Biochemist: What is the target, and where does the binder sit?

Structural biologist: It is a 3-hydroxyacyl-ACP dehydratase, an enzyme of fatty acid synthesis, from unclassified Bacteroidota. The site spans helix, strand and loop residues, mixing hydrophobic side chains with acidic ones.

Biochemist: The target sequence is: MKDLAKIFELIPQRLPMVMVDEHIYTNENKTQTKFKIDNDSFFCEDGYLSEAGILENMAQSAATRLGYSYIAKAKGNPPIGIIATMQDIQILEFPKAGNDIFTEITFVDEIMGITLVDCKTFCNNKEIAFCKMKILLRE

The starting binder, a nanobody, is: QVQLAESGGGLVQPGGSLRLSCSASGGNNIILAMGWYRQAPGKQRELVASITYSRGSKTNYADSVKGRFTISRDNVEKRVYLEMNNLKPEDTAVYYCNAYVLIQQYWGQGTQVTVSS

In silico complex, binder last:
């Protein structure tokens, strides 16, 4: 059974729409998260995590970074009004249920309130997906 | 900004059928799932059915509608349907379309379904 208490302090999503199990670390430039693919997960289909699941995992990993930064800087509760858009989506492999995926969010820039990040997801030490993401906070 | 438009509600006799439709428009957002919720007067909004926008089109249904309602989606357009069969007076509610778009949810304005003689 997953212990989601720590991740629930960082992001507002709740079961069954939780696509991050663990915050591994956050530093100036990077955030890493972990997610174990359960066969009965909302976005798991025919024994594999779907594209939708991979993309939501990336978006929630970016939200995890923001939530962690809010707590570390004593800015109050993590934001709930996150708007995410993605570009250059490439899925190289759909990861099999039973595996862990690790997602790395890399800070690229911040321009006029929009945060730009690169997202890479790994399974079995291989990159299986990436995208570029824009994050905007509302309210 | 995703906008949702519902249609297909109305008045029907017990045992009758209705088909709801919902289309999503606006923005270049990636829709991950769509579904239907309903709210009867004095009650909380509850999930009726949902469907993922993935190859397998995974569905989920409230126990109260299993076997009577079927959710489906258009593979080309961002549109979802709810086929409601063997309708009962307790299905009377405002039905809301819902879309899940990367950590955000969007809602339609609702369409009234009334099951009455």
């Amino acid at each position: 059974m997953k212990d989601l208490a720590k991740i629930f302090e960082l992001i507002p999503q709740r079961l069954p729409m939780v696509m991050v199990d663990e915050h591994i670390y956050t530093n100036e430039n990077k955030t890493q998260t972990k997610f174990k693919i359960d066969n009965d997960s909302f976005f798991c289909e025919d024994g594999y995590l779907s594209e939708a699941g991979i993309l939501e995992n990336m978006a929630q990993s970016a939200a995890t970074r923001l939530g962690y930064s809010y707590i570390a800087k004593a800015k109050g509760n993590p934001p709930i009004g996150i708007i995410a858009t993605m570009q250059d989506i490439q899925i190289l492999e759909f990861p099999k249920a039973g595996n862990d995926i690790f997602t790395e969010i890399t800070f690229v820039d911040e321009i006029m309130g929009i945060t730009l990040v690169d997202c890479k997801t790994f399974c079995n030490n291989k990159e299986i997906a990436f995208c570029k993401m824009k994050i905007l906070l509302r309210e | 900004q995703v906008q949702l438009a519902e249609s297909g509600g109305g008045l029907v006799q017990p045992g009758g059928s209705l088909r709801l439709s919902c289309s999503a428009s606006g923005g270049n957002n990636i829709i991950l799932a769509m579904g239907w919720y309903r709210q009867a007067p004095g009650k909380q909004r509850e999930l009726v059915a949902s469907i993922t926008y993935s190859r397998g089109s995974k569905t989920n249904y409230a126990d109260s509608v299993k076997g009577r309602f079927t959710i489906s989606r258009d593979n080309v357009e961002k549109r979802v349907y709810l086929e409601m069969n063997n309708l009962k007076p307790e299905d009377t509610a405002v039905y809301y379309c819902n879309a899940y778009v990367l950590i955000q949810q969007y809602w339609g304005q609702g369409t009234q379904v009334t099951v009455s003689s």

How do they meet?

Structural biologist: Numbering sequentially along each chain, CDR2 meets the target loop around Phe42 and Glu45, CDR3 meets the helix around Glu56 and a nearby strand, and CDR1 touches both regions. All structures and binding effects here are computed, so they are plausible estimates rather than measurements.

Biochemist: True or false: with Leu32→Asn and Gly56→Leu, the nanobody is predicted to bind less well.

Structural biologist: True, far less well, with no reliable pose. Binder Leu32 in CDR1 lies against target Phe43, Ala52 and Glu56, while the Gly56 backbone in CDR2 hydrogen-bonds to target Glu45. Polar asparagine probably suits that largely greasy patch poorly.

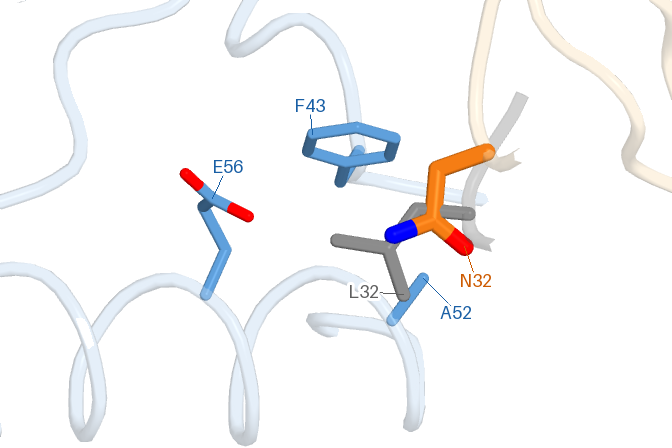
Leu32→Asn beside target Phe43, Ala52 and Glu56, with the old side chain gray, the new one orange and target residues blue. Dashes in these pictures mark polar contacts in a single prediction; the text goes by what most predictions agree on, which may be fewer bonds.

Biochemist: Do Ile30→Leu and Ala33→Glu do anything to binding?

Structural biologist: Yes, they greatly weaken predicted binding, leaving the placement uncertain. These CDR1 positions originally touch target Met86 and Phe42, respectively. Pushing a larger, charged glutamate against the phenyl ring may be the problem.

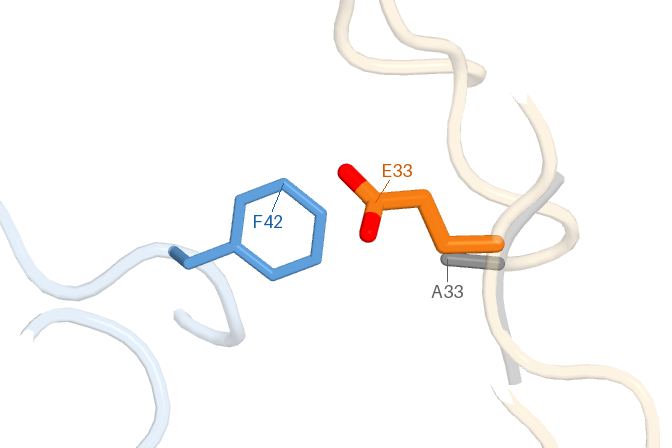
Ala33→Glu beside target Phe42.

Biochemist: Do Ser54→Asp, Tyr100→His, Ile103→Gln and Tyr106→His weaken or strengthen binding?

Structural biologist: They weaken it sharply in the prediction, and no dependable pose emerges. In CDR3, Tyr100 and the Ile103 backbone originally hydrogen-bond to target Glu56, and both residues supply packing that more polar replacements may lose. Asp54 could also repel target Glu45, the serine's hydrogen-bond partner.

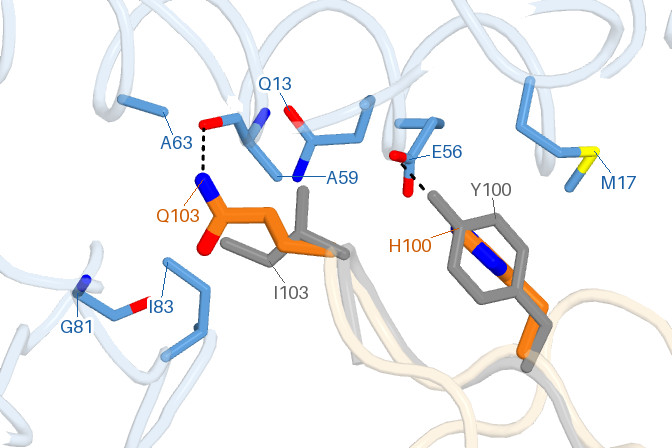
Ile103→Gln and Tyr100→His near target Gln13, Met17 and Glu56.

Biochemist: Would you keep or drop a design with Gly56→Lys, Leu102→Asn, Gln104→Ile and Tyr106→Ile?

Structural biologist: Drop it; expected binding suffers badly, and the pose is unresolved. Binder Leu102 rests against target Leu55, Ala59 and Met86, a hydrophobic surface unlikely to welcome asparagine. Isoleucine also cannot reproduce a glutamine side chain's hydrogen bonding, and Gln104 bonds to the target Ile82 backbone.

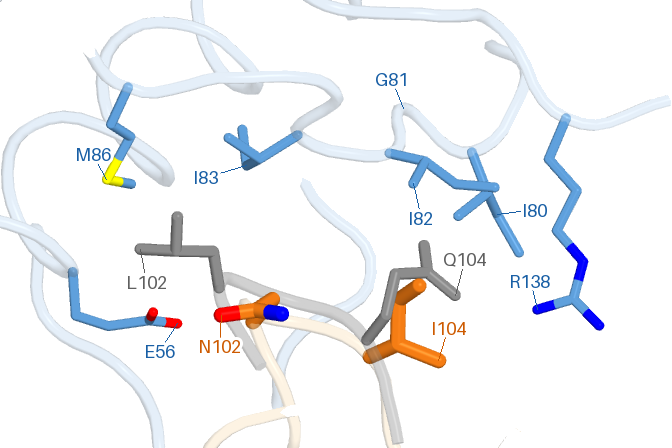
Leu102→Asn and Gln104→Ile near target Ile82, Ile83 and Met86.

Biochemist: Tell me whether Leu32→Ile, Ser57→Tyr, Leu102→Val and Ile103→Thr improve affinity.

Structural biologist: No, predicted affinity drops steeply, without a trustworthy pose. Binder Ile103 sits against target Gln13, Ala59, Gln60 and Ile82. Shortening both it and Leu102 plausibly leaves gaps along the helix, though the other edits may contribute.

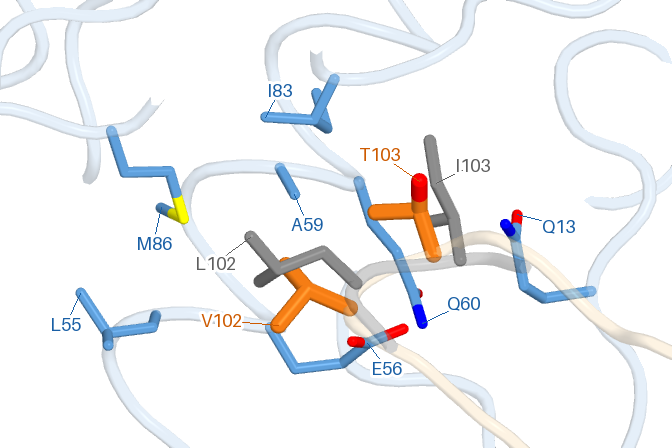
Ile103→Thr and Leu102→Val near target Leu55, Ala59 and Gln60.

Biochemist: True or false: Leu32→Asp with Ser50→Gly lowers predicted binding.

Structural biologist: True, by a wide margin, and the binder cannot be placed confidently. Binder Ser50 only grazes target Phe42, so I suspect Asp32, which would bury a negative charge beside target Phe43 and acidic Glu56.

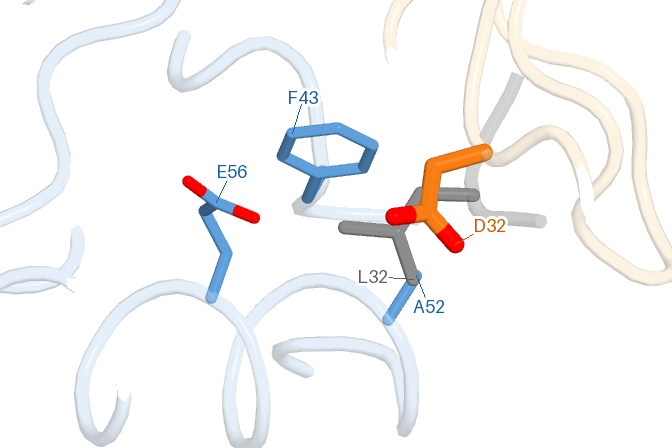
Leu32→Asp beside target Phe43, Ala52 and Glu56.

Biochemist: Do Ser54→Asp, Ser57→Thr and Tyr100→Gly affect binding at all?

Structural biologist: Yes, modelled binding is far weaker, with no settled pose. Glycine removes the binder ring that touches target Met17 and Glu56, and aspartate again risks repelling target Glu45. Either could be responsible.

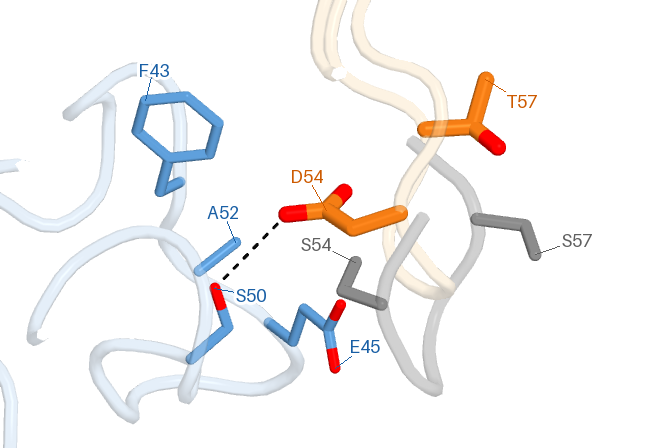
Ser54→Asp and Ser57→Thr near target Phe43 and Glu45.

Biochemist: Do Lys58→Arg and Ile103→Arg weaken or strengthen binding?

Structural biologist: They weaken predicted binding greatly and give no reliable pose, so the start remains the best design so far. Binder Lys58 touches target Phe42 and hydrogen-bonds to the Ser41 backbone. Arginine there preserves the charge, whereas at 103 it replaces a compact hydrophobic residue, probably the harsher change.

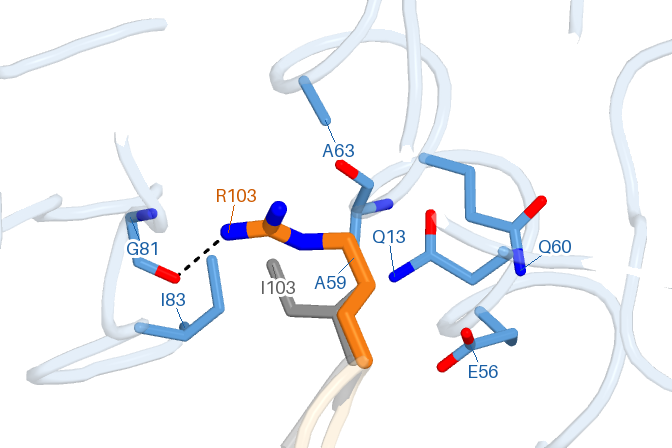
Ile103→Arg near target Gln13, Ala59 and Gln60.

Biochemist: Would you keep or drop Asn29→Leu, Tyr53→Met, Ser54→Gly and Gln104→Thr?

Structural biologist: Keep them; predicted binding improves, making this the best design so far. Binder Asn29 has no steady contact, but Leu29 reaches target Ile83 and Thr85, and binder Leu102 and Ile103 also gain Ile83. That hydrophobic packing may outweigh the hydrogen bonds lost from binder positions 52 and 54 to target Glu45, and from 104 to Ile82. Met53 makes no lasting contact.

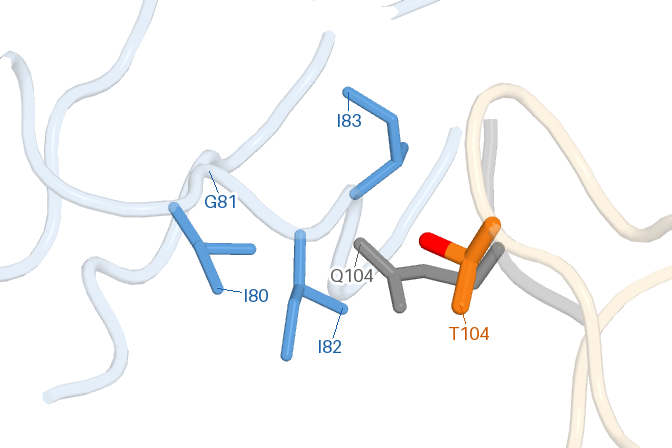
Gln104→Thr near target Gly81, Ile82 and Ile83.

Biochemist: On that background, do Gly56→Ile and Gln105→His improve affinity?

Structural biologist: Yes, computed affinity improves greatly, and both edits carry forward. Binder Gly56 by now only brushes target Glu45, whereas Ile56 lies against Glu45 and Asp46, presumably using their side-chain carbons. Framework Asn60 gains target Pro16, while Leu29 loses Thr85. Position 105 has no steady contact either way, making Ile56 the likelier contributor, though it is not isolated.

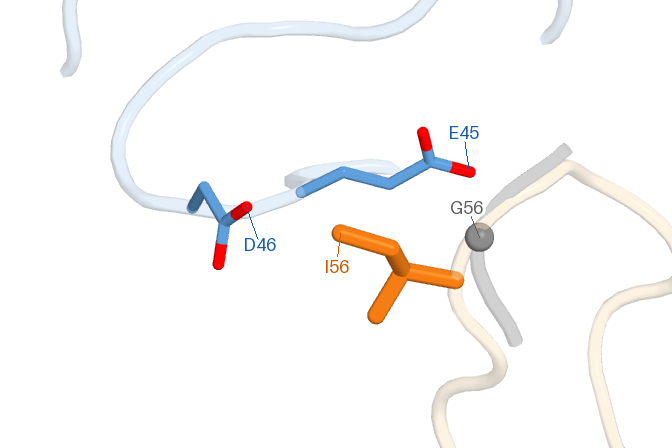
Gly56→Ile beside target Glu45 and Asp46.

Biochemist: True or false: with Ser50→Tyr and Ile51→Val, predicted binding falls below the best design so far.

Structural biologist: False; it is predicted to bind about as well, and neither edit is retained. Binder Tyr50 keeps the serine's contact with target Phe42 and adds Met17, while position 51 still skims Phe42. The contacts don't explain why the extra packing brings no gain.

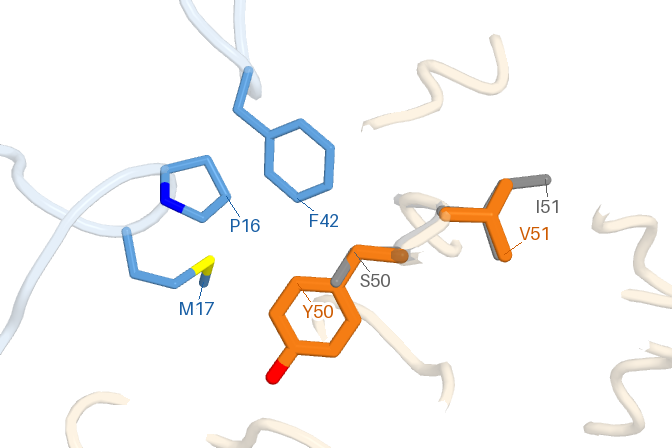
Ser50→Tyr and Ile51→Val near target Pro16, Met17 and Phe42.

Biochemist: Do Leu32→Ile, Ile56→Leu and Ile103→Glu do anything to binding?

Structural biologist: Yes, expected binding falls sharply, and the pose becomes uncertain. Two edits merely alter branching, although that can matter. Glu103 seems more disruptive, bringing charge to where isoleucine meets target Ala59 and Ile83, close to acidic Glu56.

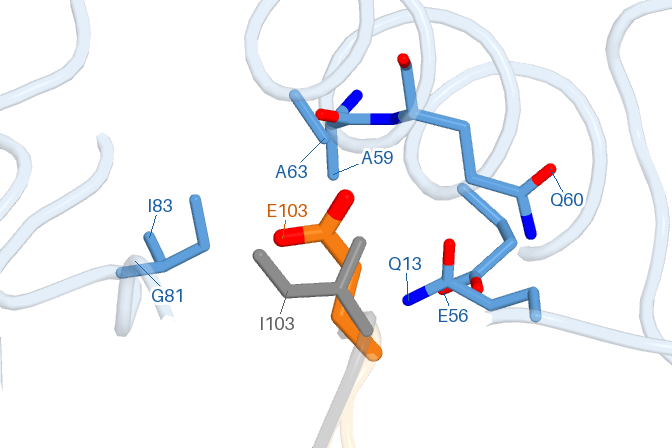
Ile103→Glu near target Glu56, Ala59 and Ile83.

Biochemist: Do Ile56→Thr, Leu102→Val and Ile103→Phe weaken or strengthen binding?

Structural biologist: They weaken modelled binding greatly. Binder Thr56 hardly reaches target Glu45 and Asp46, and Val102 keeps Met86 but loses Leu55, Ala59 and Ile83. Binder Phe103 retains the backbone hydrogen bonds to target Gln13 and Glu56 and spreads onto Pro12, Ala63 and Gly81, apparently without compensating.

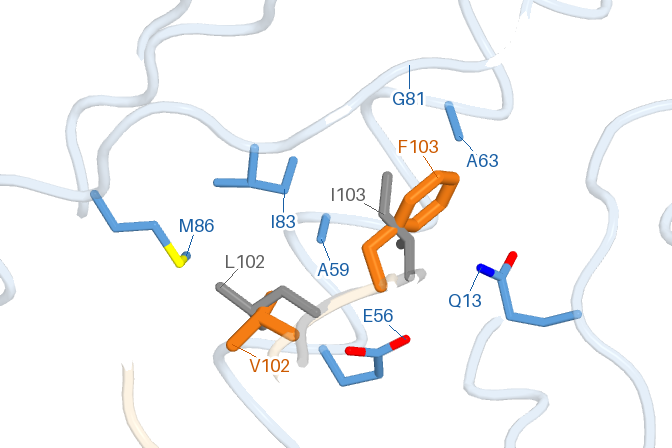
Ile103→Phe and Leu102→Val near target Gln13, Ala59, Ile83 and Met86.

Biochemist: Would you keep or drop Asn28→Thr, Ile30→Pro and Leu102→Tyr?

Structural biologist: Keep them; predicted binding improves, so this becomes the best design so far. Binder Tyr102 holds target Leu55, Ile83 and Met86, trading Ala59 for Glu56. Its ring may cover this surface better. Positions 28 and 30 have no steady contact just before or after these edits, though proline could help by stiffening CDR1.

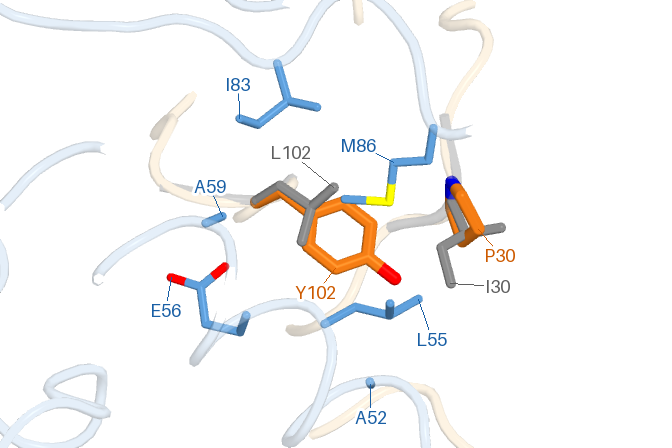
Leu102→Tyr and Ile30→Pro with target Leu55, Glu56, Ile83 and Met86.

Biochemist: Tell me whether Leu32→Trp and Tyr100→Val improve affinity.

Structural biologist: No, computed affinity drops a long way. Binder Trp32 keeps target Phe43 and Ala52 but exchanges Glu56 for Leu55. Binder Val100 touches only Met17, and the hydrogen bonds from positions 100 and 103 to target Glu56 both disappear. Losing hold of that glutamate is a likely cause.

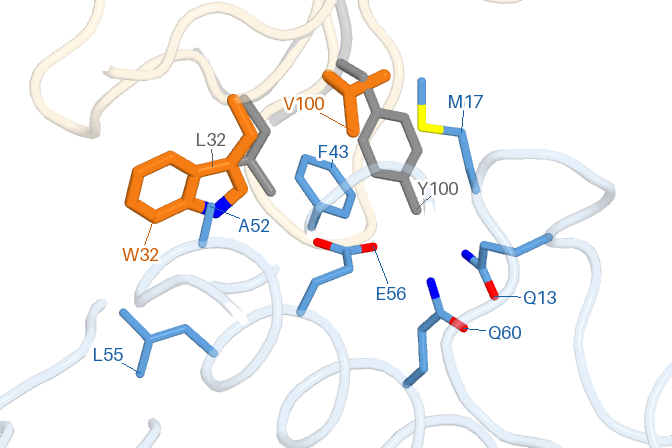
Leu32→Trp and Tyr100→Val near target Met17, Phe43 and Glu56.

Biochemist: True or false: Ile51→Met, Thr52→Tyr, Arg55→His and Lys58→His reduce predicted binding.

Structural biologist: True, this design is predicted to bind less well. Binder Lys58 now hydrogen-bonds to the target backbone at Asn39, Ser41 and Cys44; shorter histidine keeps only the Cys44 bond, and binder Asn60 loses Phe42. That may outweigh Tyr52's new hydrogen bonds to the target's Glu45 and Ser50. Contacts at binder positions 51 and 55 are unchanged.

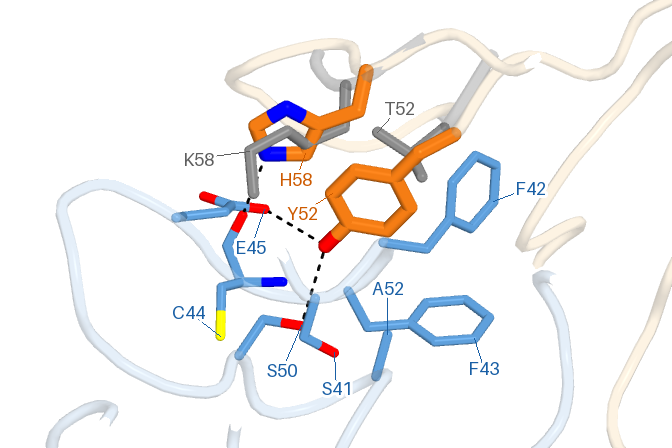
Thr52→Tyr and Lys58→His near target Ser41, Phe42, Cys44 and Glu45.

Biochemist: Which design is best overall?

Structural biologist: The one carrying Asn28→Thr, Asn29→Leu, Ile30→Pro, Tyr53→Met, Ser54→Gly, Gly56→Ile, Leu102→Tyr, Gln104→Thr and Gln105→His. It is predicted to bind far better than the start, with a confidently modelled interface.

Its sequence is: QVQLAESGGGLVQPGGSLRLSCSASGGTLPILAMGWYRQAPGKQRELVASITMGRISKTNYADSVKGRFTISRDNVEKRVYLEMNNLKPEDTAVYYCNAYVYITHYWGQGTQVTVSS

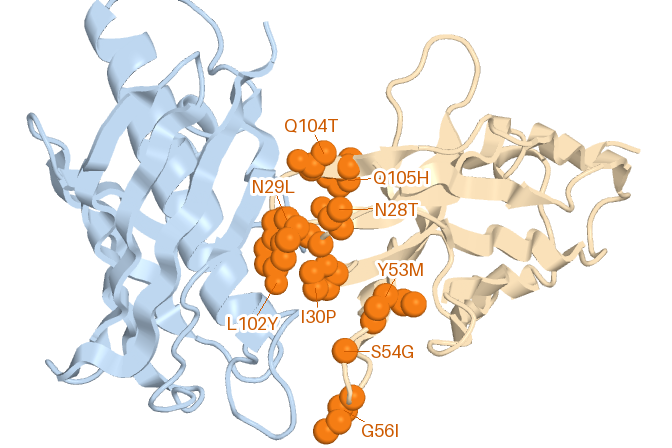
The final complex, with the target pale blue, the binder pale orange and side chains that differ from the start as orange spheres.

Biochemist: What does this target want from a binder?

Structural biologist: The predictions favor hydrophobic packing around a few hydrogen bonds, though the edits come in groups, so individual preferences are inferred. Binder Leu32, Tyr100, Tyr102 and Ile103 surround target Glu56, with Tyr100 and the Ile103 backbone bonding to it. Binder Leu29 joins positions 102 and 103 on target Ile83. Along the target loop, the favored binder has small Ala33 and Thr52 against Phe42, Ile56 across Glu45 and Asp46, and a long Lys58 reaching the backbone.

The predictions argue against charged or polar replacements at binder positions 32, 33 and 103, reshaping Leu32, shrinking 100 or 102, and giving up Lys58's hydrogen bonds for contacts elsewhere.